Scientist: The target is a helix-turn-helix transcriptional regulator from Entomoplasmatales.

Target sequence: MLKTMDLIKELNSPTKIIILCWISKEKIITVDKLVEKTGFNRVNISKQICELHCKEILLREKEGKNNNYYLNPNIHHALISVINNVVAAYHIIDENRGEDYEKTCR

Starting minibinder: SPTKLAKSLVKALKKYSKKFKNNKIAKMLAKAILGAIIELVLGDDEYEKFDKMSEKEQEEIMERSASTLEKLENGDYSEETRDEFIEDIQ

Predicted starting complex, target first:
Amino acid sequence: MLKTMDLIKELNSPTKIIILCWISKEKIITVDKLVEKTGFNRVNISKQICELHCKEILLREKEGKNNNYYLNPNIHHALISVINNVVAAYHIIDENRGEDYEKTCR
Amino acid sequence: SPTKLAKSLVKALKKYSKKFKNNKIAKMLAKAILGAIIELVLGDDEYEKFDKMSEKEQEEIMERSASTLEKLENGDYSEETRDEFIEDIQ
């Protein structure tokens, strides 16, 4: 069951914010695609995705050999607003720090 | 329930507003949470006003609204508390 504090704690993680940014843009995505887009280690991406899925922030749908991940549509709209605002604000901070462009979801 | 969610969001805001001076992400999160509380309690019109404000104005509102947020956390969702909240975000 999704808890407000669990979701908010996950949003305090730069890696998870980046993952949520790509999911927001692509709507549904695989671990392989996230690894390609972010350049992060696959084991780390899989761990982060598993944590988001275990907290019910992401849902999983199997398609052939691949697991597709997407944002849980049952999250309350006020919490979706928090997610969207954090993702948007993070782009501004990341651009000001000159970080690797491919690691952020633009 | 909307009042239950508002209470939970106020608790979360208090946690992350304490950390915000030394953590840019915590500051972003606190402002996003405050915006969600405004939308939930006061509606879309008040949220849009808040969202268009500068970061400095939003931080000032966070400080001004501390008393009202305590009332919301304690379950006071009266019209008087809502009016106080509206004054806080002016």

Colleague: Every structure here, and every gain, loss or tie, is computed rather than measured.

Scientist: The first variant has S8T and A32L. Binder S8, in helix 1, rests against target T4, and A32, in helix 2, against target V82. How does it fare?

Colleague: It ranks far worse than the start, with no reliable placement on the target. Both side chains grow, so crowding is plausible.

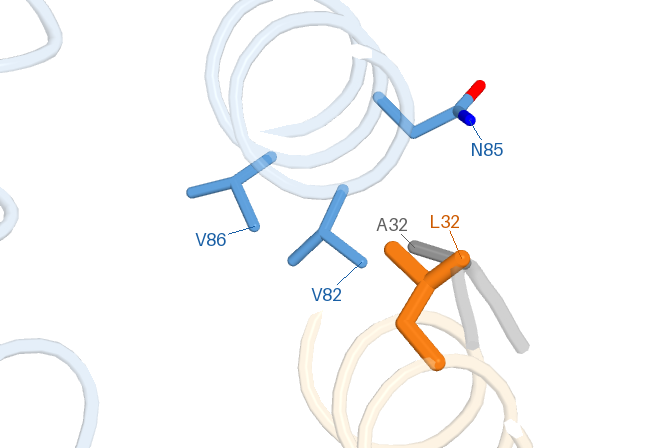
A32L near target V82, N85 and V86, with the old side chain gray, the new one orange and target residues blue. Dashes in these pictures mark polar contacts in a single prediction; the discussion ignores those that don't recur across predictions.

Scientist: What about M28I with D51L? M28 lies against target A89, Y90 and I93, while D51, in helix 3, has no stable partner.

Colleague: Predicted affinity is much higher, and this becomes the incumbent. I28 keeps A89 and I93 and trades Y90 for target V86; L51 just brushes target N85. A stiffer, branched side chain may suit that hydrophobic patch, though losing the charge at 51 could also contribute.

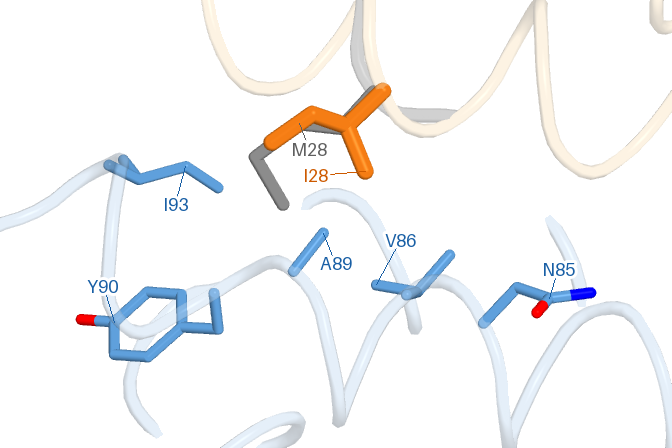
M28I beside target V86, A89, Y90 and I93.

Scientist: Next come Y16L and L29P. Y16 meets target I8 and N12, and L29 meets both plus L11.

Colleague: The pair is expected to hurt badly, and the binder's position becomes uncertain. Proline lacks a backbone amide hydrogen and probably disrupts helix 2 at a central contact.

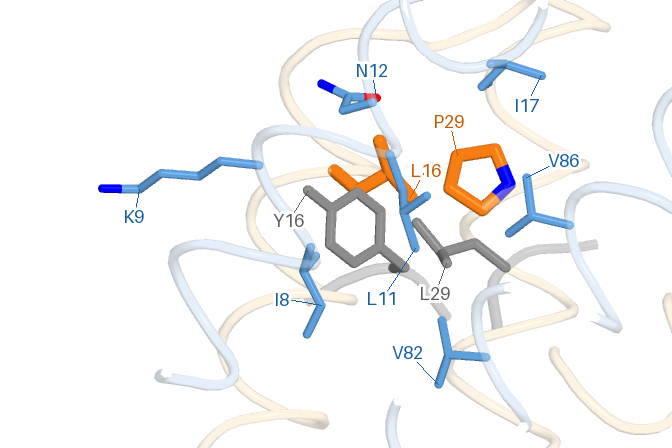
L29P and Y16L around target I8, L11 and N12.

Scientist: And Y16D with A32I, at the contacts with target I8 and N12, and with V82?

Colleague: That ranks far below the incumbent, without a dependable binding arrangement. Aspartate would put charge beside hydrophobic I8, and isoleucine may be too bulky against V82.

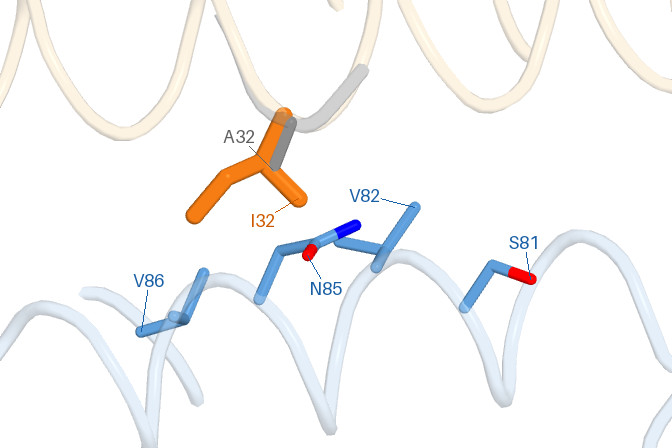
A32I, laid onto the earlier design's pose, near target V82 and N85.

Scientist: Take L9N with E39D. Binder L9 grazes target T4 and L79; E39 touches target H77 and hydrogen-bonds to S81.

Colleague: They are predicted to weaken binding greatly, and no trustworthy complex emerges. Asparagine and aspartate both favor helices less than the residues they replace, which might unsettle the binding face.

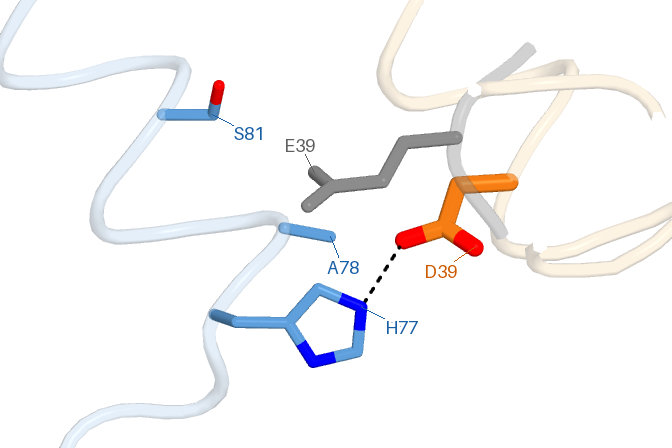
E39D near target H77, A78 and S81.

Scientist: Suppose L9, with its light touch on target T4 and L79, takes L9F, alongside L72I in helix 4, which has no steady target contact.

Colleague: Predicted affinity is much lower. F9 reaches target T4, A78, L79 and V82, but binder L5 loses L79, I25 loses P14 and A36 loses A78. I72 stays off the interface. The ring seems to gain contacts by displacing its neighbors.

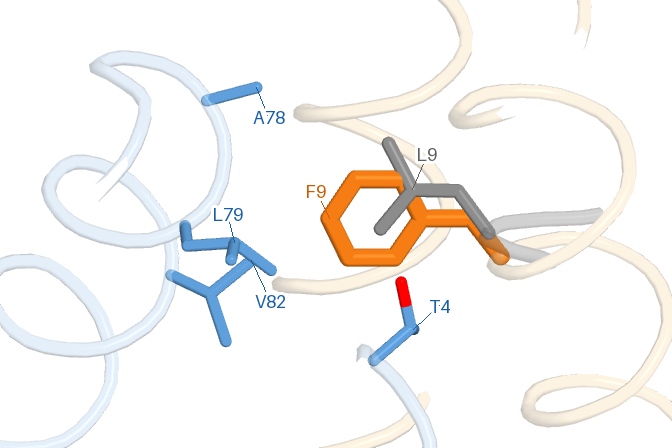
L9F among target T4, A78, L79 and V82.

Scientist: How about K15E and A26S? Binder K15 sits near the like charge of target K9, and A26 skims target N12.

Colleague: The variant ranks far worse. E15 lies against target M5, which binder A12 loses, and S26 leaves N12. Binder L9 and L40 settle against target T4 and A78. Relieving the repulsion is apparently not enough, and the contacts don't clearly explain the drop.

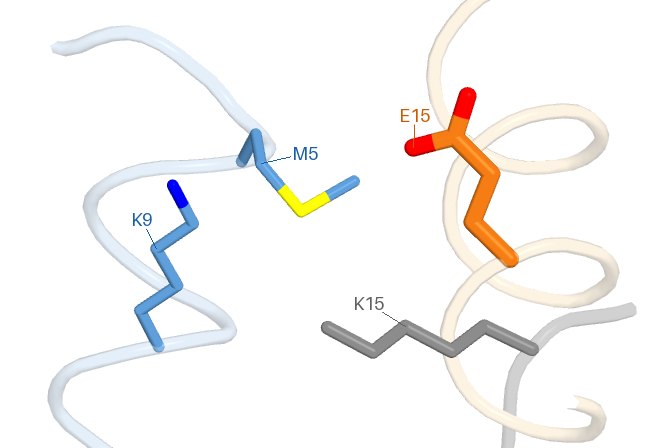
K15E near target M5 and K9.

Scientist: Then Y16T with L40F? Y16 covers target I8 and N12, while L40 only grazes target H76.

Colleague: These are expected to hurt considerably. T16 hardly reaches I8, and F40 merely skims target H76, H77 and A78. Despite a new hydrogen bond from binder S8 to target T4, binder L5 and A12 lose L79 and M5. Threonine may cover I8 too poorly, or the new ring may shift the fit.

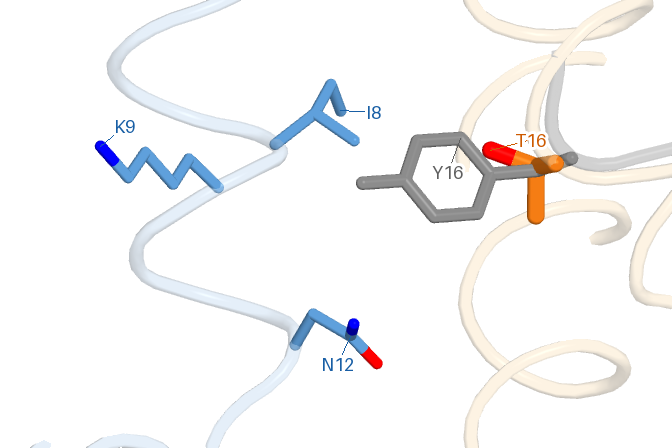
Y16T near target I8, K9 and N12.

Scientist: What happens with S8T and L9V, where S8 meets target T4 and L9 lightly touches T4 and L79?

Colleague: Predicted affinity falls sharply, and the docking is unreliable. Adjacent side chains that branch next to the backbone could strain helix 1.

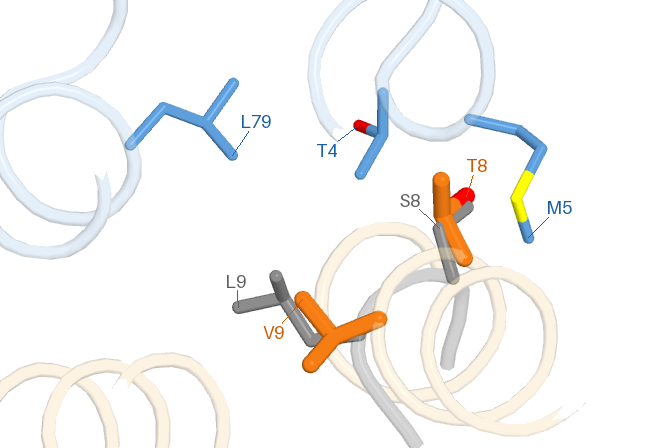
S8T and L9V, laid onto the earlier design's pose, near target T4, M5 and L79.

Scientist: Consider I28W and I33L. I28 contacts target V86, A89 and I93, and I33 contacts target I8.

Colleague: This ranks far worse, with no convincing bound arrangement. Tryptophan may be too large for the patch, though reshaping the contact with I8 could matter too.

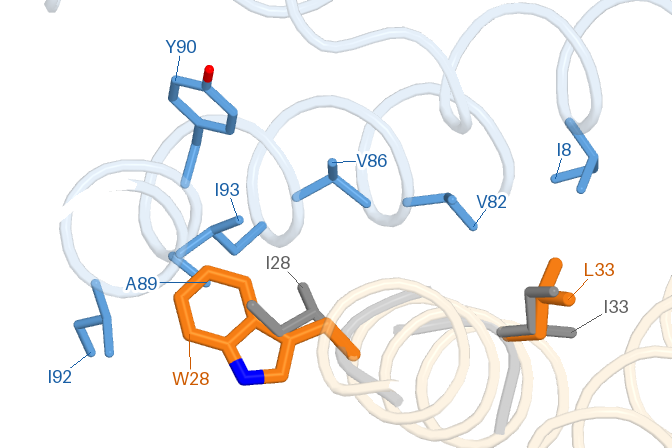
I28W and I33L, laid onto the earlier design's pose, near target I8, V86, A89 and I93.

Scientist: And I25M with A26S? I25 sits against target N12 and P14, and A26 brushes N12.

Colleague: They are predicted to weaken binding substantially. S26 still brushes N12, but M25 turns to target I17 and Y90. Leaving N12 and P14 may be the cost, although A26S has already appeared in a poor variant.

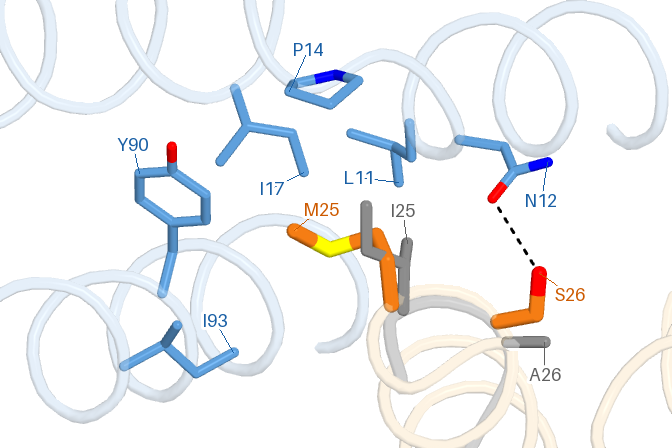
I25M and A26S near target N12, P14, I17 and Y90.

Scientist: Now K24I and A32S. K24 is at the fringe of target I93, and A32 faces target V82.

Colleague: Predicted affinity is far lower. I24 closes on I93 and S32 keeps V82, but binder I25 loses target N12, and Y47 loses its hydrogen bond to target N85. A hydroxyl may be unwelcome against valine.

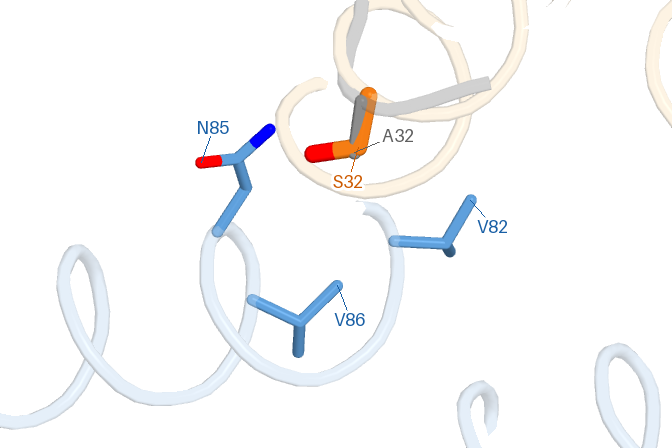
A32S near target V82, N85 and V86.

Scientist: What of K24L with I25Y, changing the faint contact with target I93 and the firmer one with N12 and P14?

Colleague: Together they are expected to hurt a great deal. L24 rests on I93, while Y25 moves to target Y90 and I93 and hydrogen-bonds to R97. As with methionine, the new partners may not make up for N12 and P14.

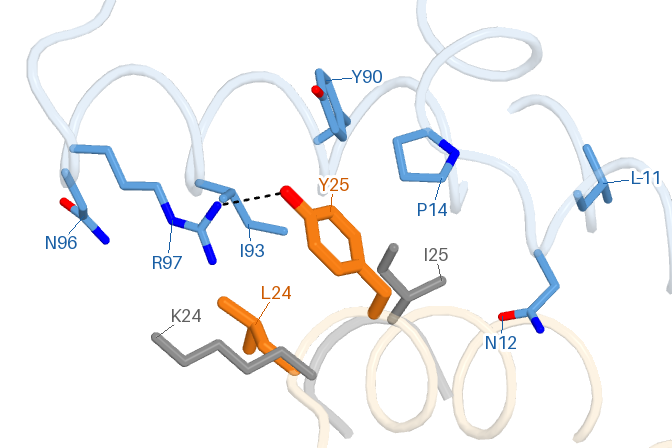
I25Y and K24L near target N12, P14, Y90, I93 and R97.

Scientist: Then I28L and L51K? I28 lies on target V86, A89 and I93, and L51 skims target N85.

Colleague: That ranks far worse. K51 still skims N85, but L28 swaps V86 for Y90, the pattern methionine had. This suggests V86 matters, yet position 51 also regains a charge, so the two explanations stay entangled.

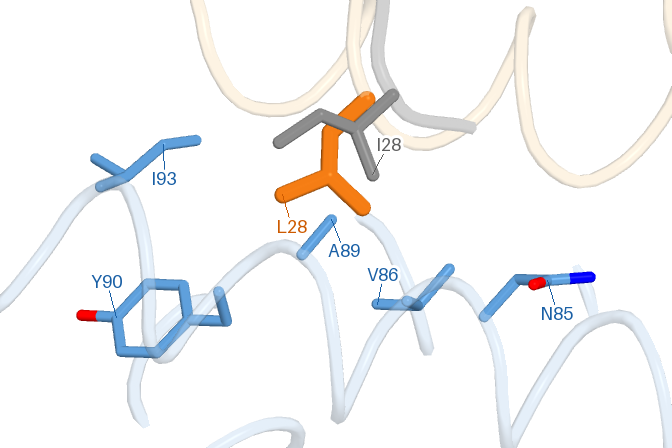
I28L beside target V86, A89, Y90 and I93.

Scientist: How do K24Q and E39S do? K24 grazes target I93; E39 touches target H77 and hydrogen-bonds to S81.

Colleague: Predicted affinity drops steeply. Q24 meets I93 and binder L40 gains target A78, but S39 has no lasting contact. Like aspartate, serine may be too short here.

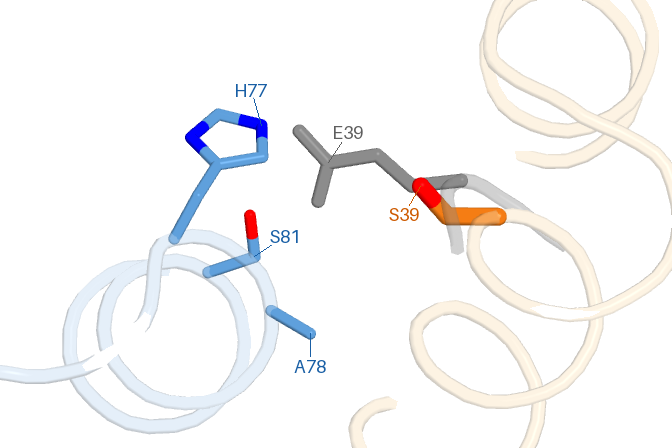
E39S near target H77, A78 and S81.

Scientist: Take L9F with Y47W. L9 brushes target T4 and L79, while Y47 leans on target S81 and hydrogen-bonds to N85.

Colleague: The variant is predicted to weaken binding severely, and its placement is uncertain. Tryptophan lacks the hydroxyl that likely serves N85, and phenylalanine may again crowd its neighbors.

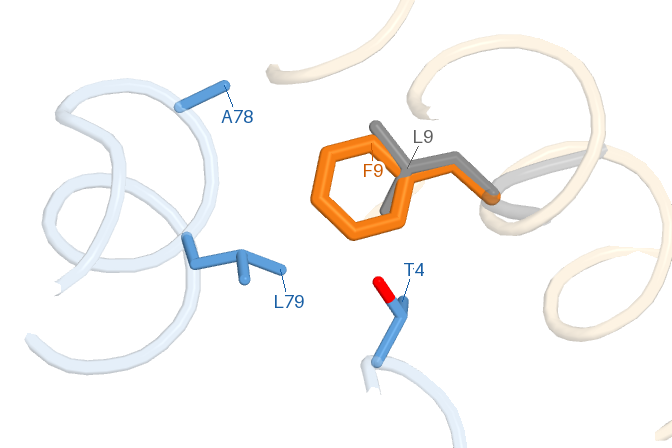
L9F, laid onto the earlier design's pose, near target T4, A78 and L79.

Scientist: What about I25L and E39M? I25 meets target N12 and P14, and E39 has target H77 and the hydrogen bond to S81.

Colleague: This ranks better and becomes the incumbent. L25 keeps N12 and P14 while adding target I17. M39 gives up the hydrogen bond and lies against target A78, and binder L9 and L40 firm up against T4 and A78. Broader nonpolar contact probably outweighs the lost bond, though neither substitution can be credited alone.

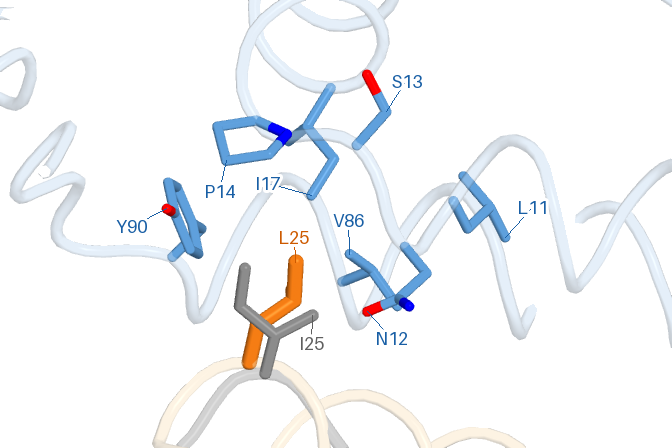
I25L beside target N12, P14 and I17.

Scientist: From there, K31F and I33T? K31 has no steady partner, and I33 contacts target I8.

Colleague: They are expected to hurt heavily. F31 finds no partner either, and T33 only grazes target I8 and V82. Binder M39 gains target H77 and S81, but Y16 loses N12. The smaller, polar threonine likely leaves I8 poorly covered.

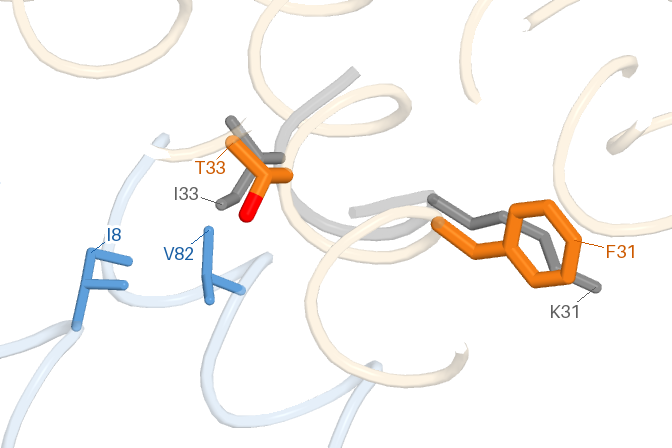
I33T and K31F with target I8 and V82.

Scientist: And S8E with Y16I? Binder S8 touches target T4, and Y16 touches target I8 and N12.

Colleague: Predicted affinity is essentially unchanged, so the incumbent stays. E8 keeps T4 and adds a hydrogen bond to it, while I16 keeps I8 but loses N12. Gain and loss may cancel. Position 8 evidently can hold something larger, and 16 need not be aromatic, so the earlier Y16L result may owe more to the proline.

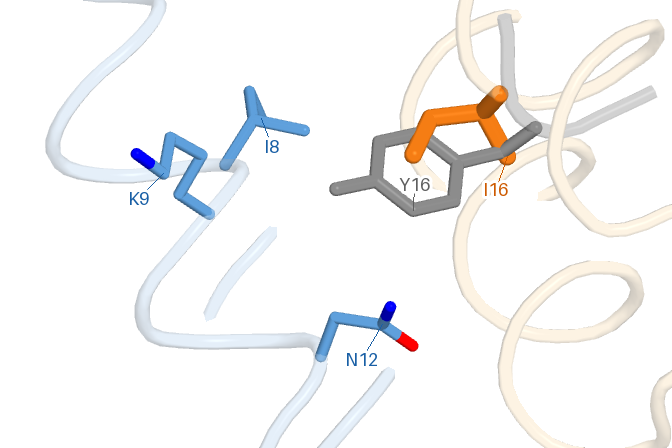
Y16I near target I8, K9 and N12.

Scientist: Which design is best overall?

Colleague: The one carrying I25L, M28I, E39M and D51L. It ranks far better than the start, with a confidently predicted interface.

Final sequence: SPTKLAKSLVKALKKYSKKFKNNKLAKILAKAILGAIIMLVLGDDEYEKFLKMSEKEQEEIMERSASTLEKLENGDYSEETRDEFIEDIQ

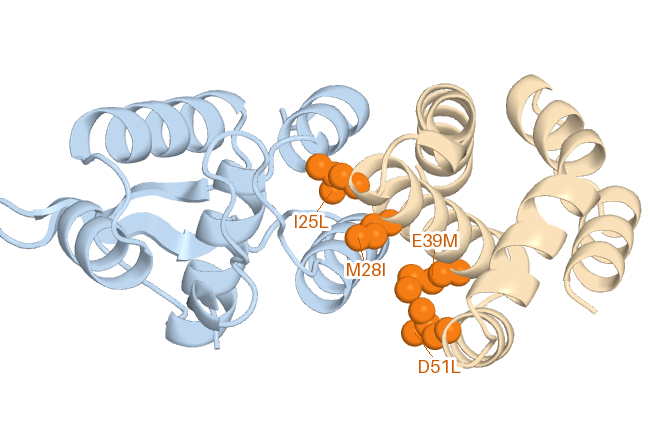
The final complex, with the target pale blue, the binder pale orange and side chains that differ from the start as orange spheres.

Scientist: So what does this target want from a binder?

Colleague: The predictions favor a mostly nonpolar face on helices 1 and 2. Binder A12, Y16, L29 and I33 surround target I8, with a sizable hydrophobic residue apparently suiting 16. L5 covers target T4, H76 and L79, and leucine at 9 meets T4, as can serine or glutamate at 8.

Along helix 2, they favor leucine at 25 for target N12, P14 and I17, isoleucine at 28 for V86 and A89, and alanine at 32 against V82. A36, M39 and L40 gather around target A78. In helix 3, Y47 supplies a hydrogen bond to target N85, and leucine is the favored residue at 51.

Since substitutions come in pairs, the cautions are tentative. The predictions disfavor proline at 29, rings at 9, 25 or 28, anything larger or more polar at 32, and short polar residues at 16, 33 or 39. Closer contact with target I93 from position 24 never accompanies a gain, and new contacts seem worth little when they displace established ones.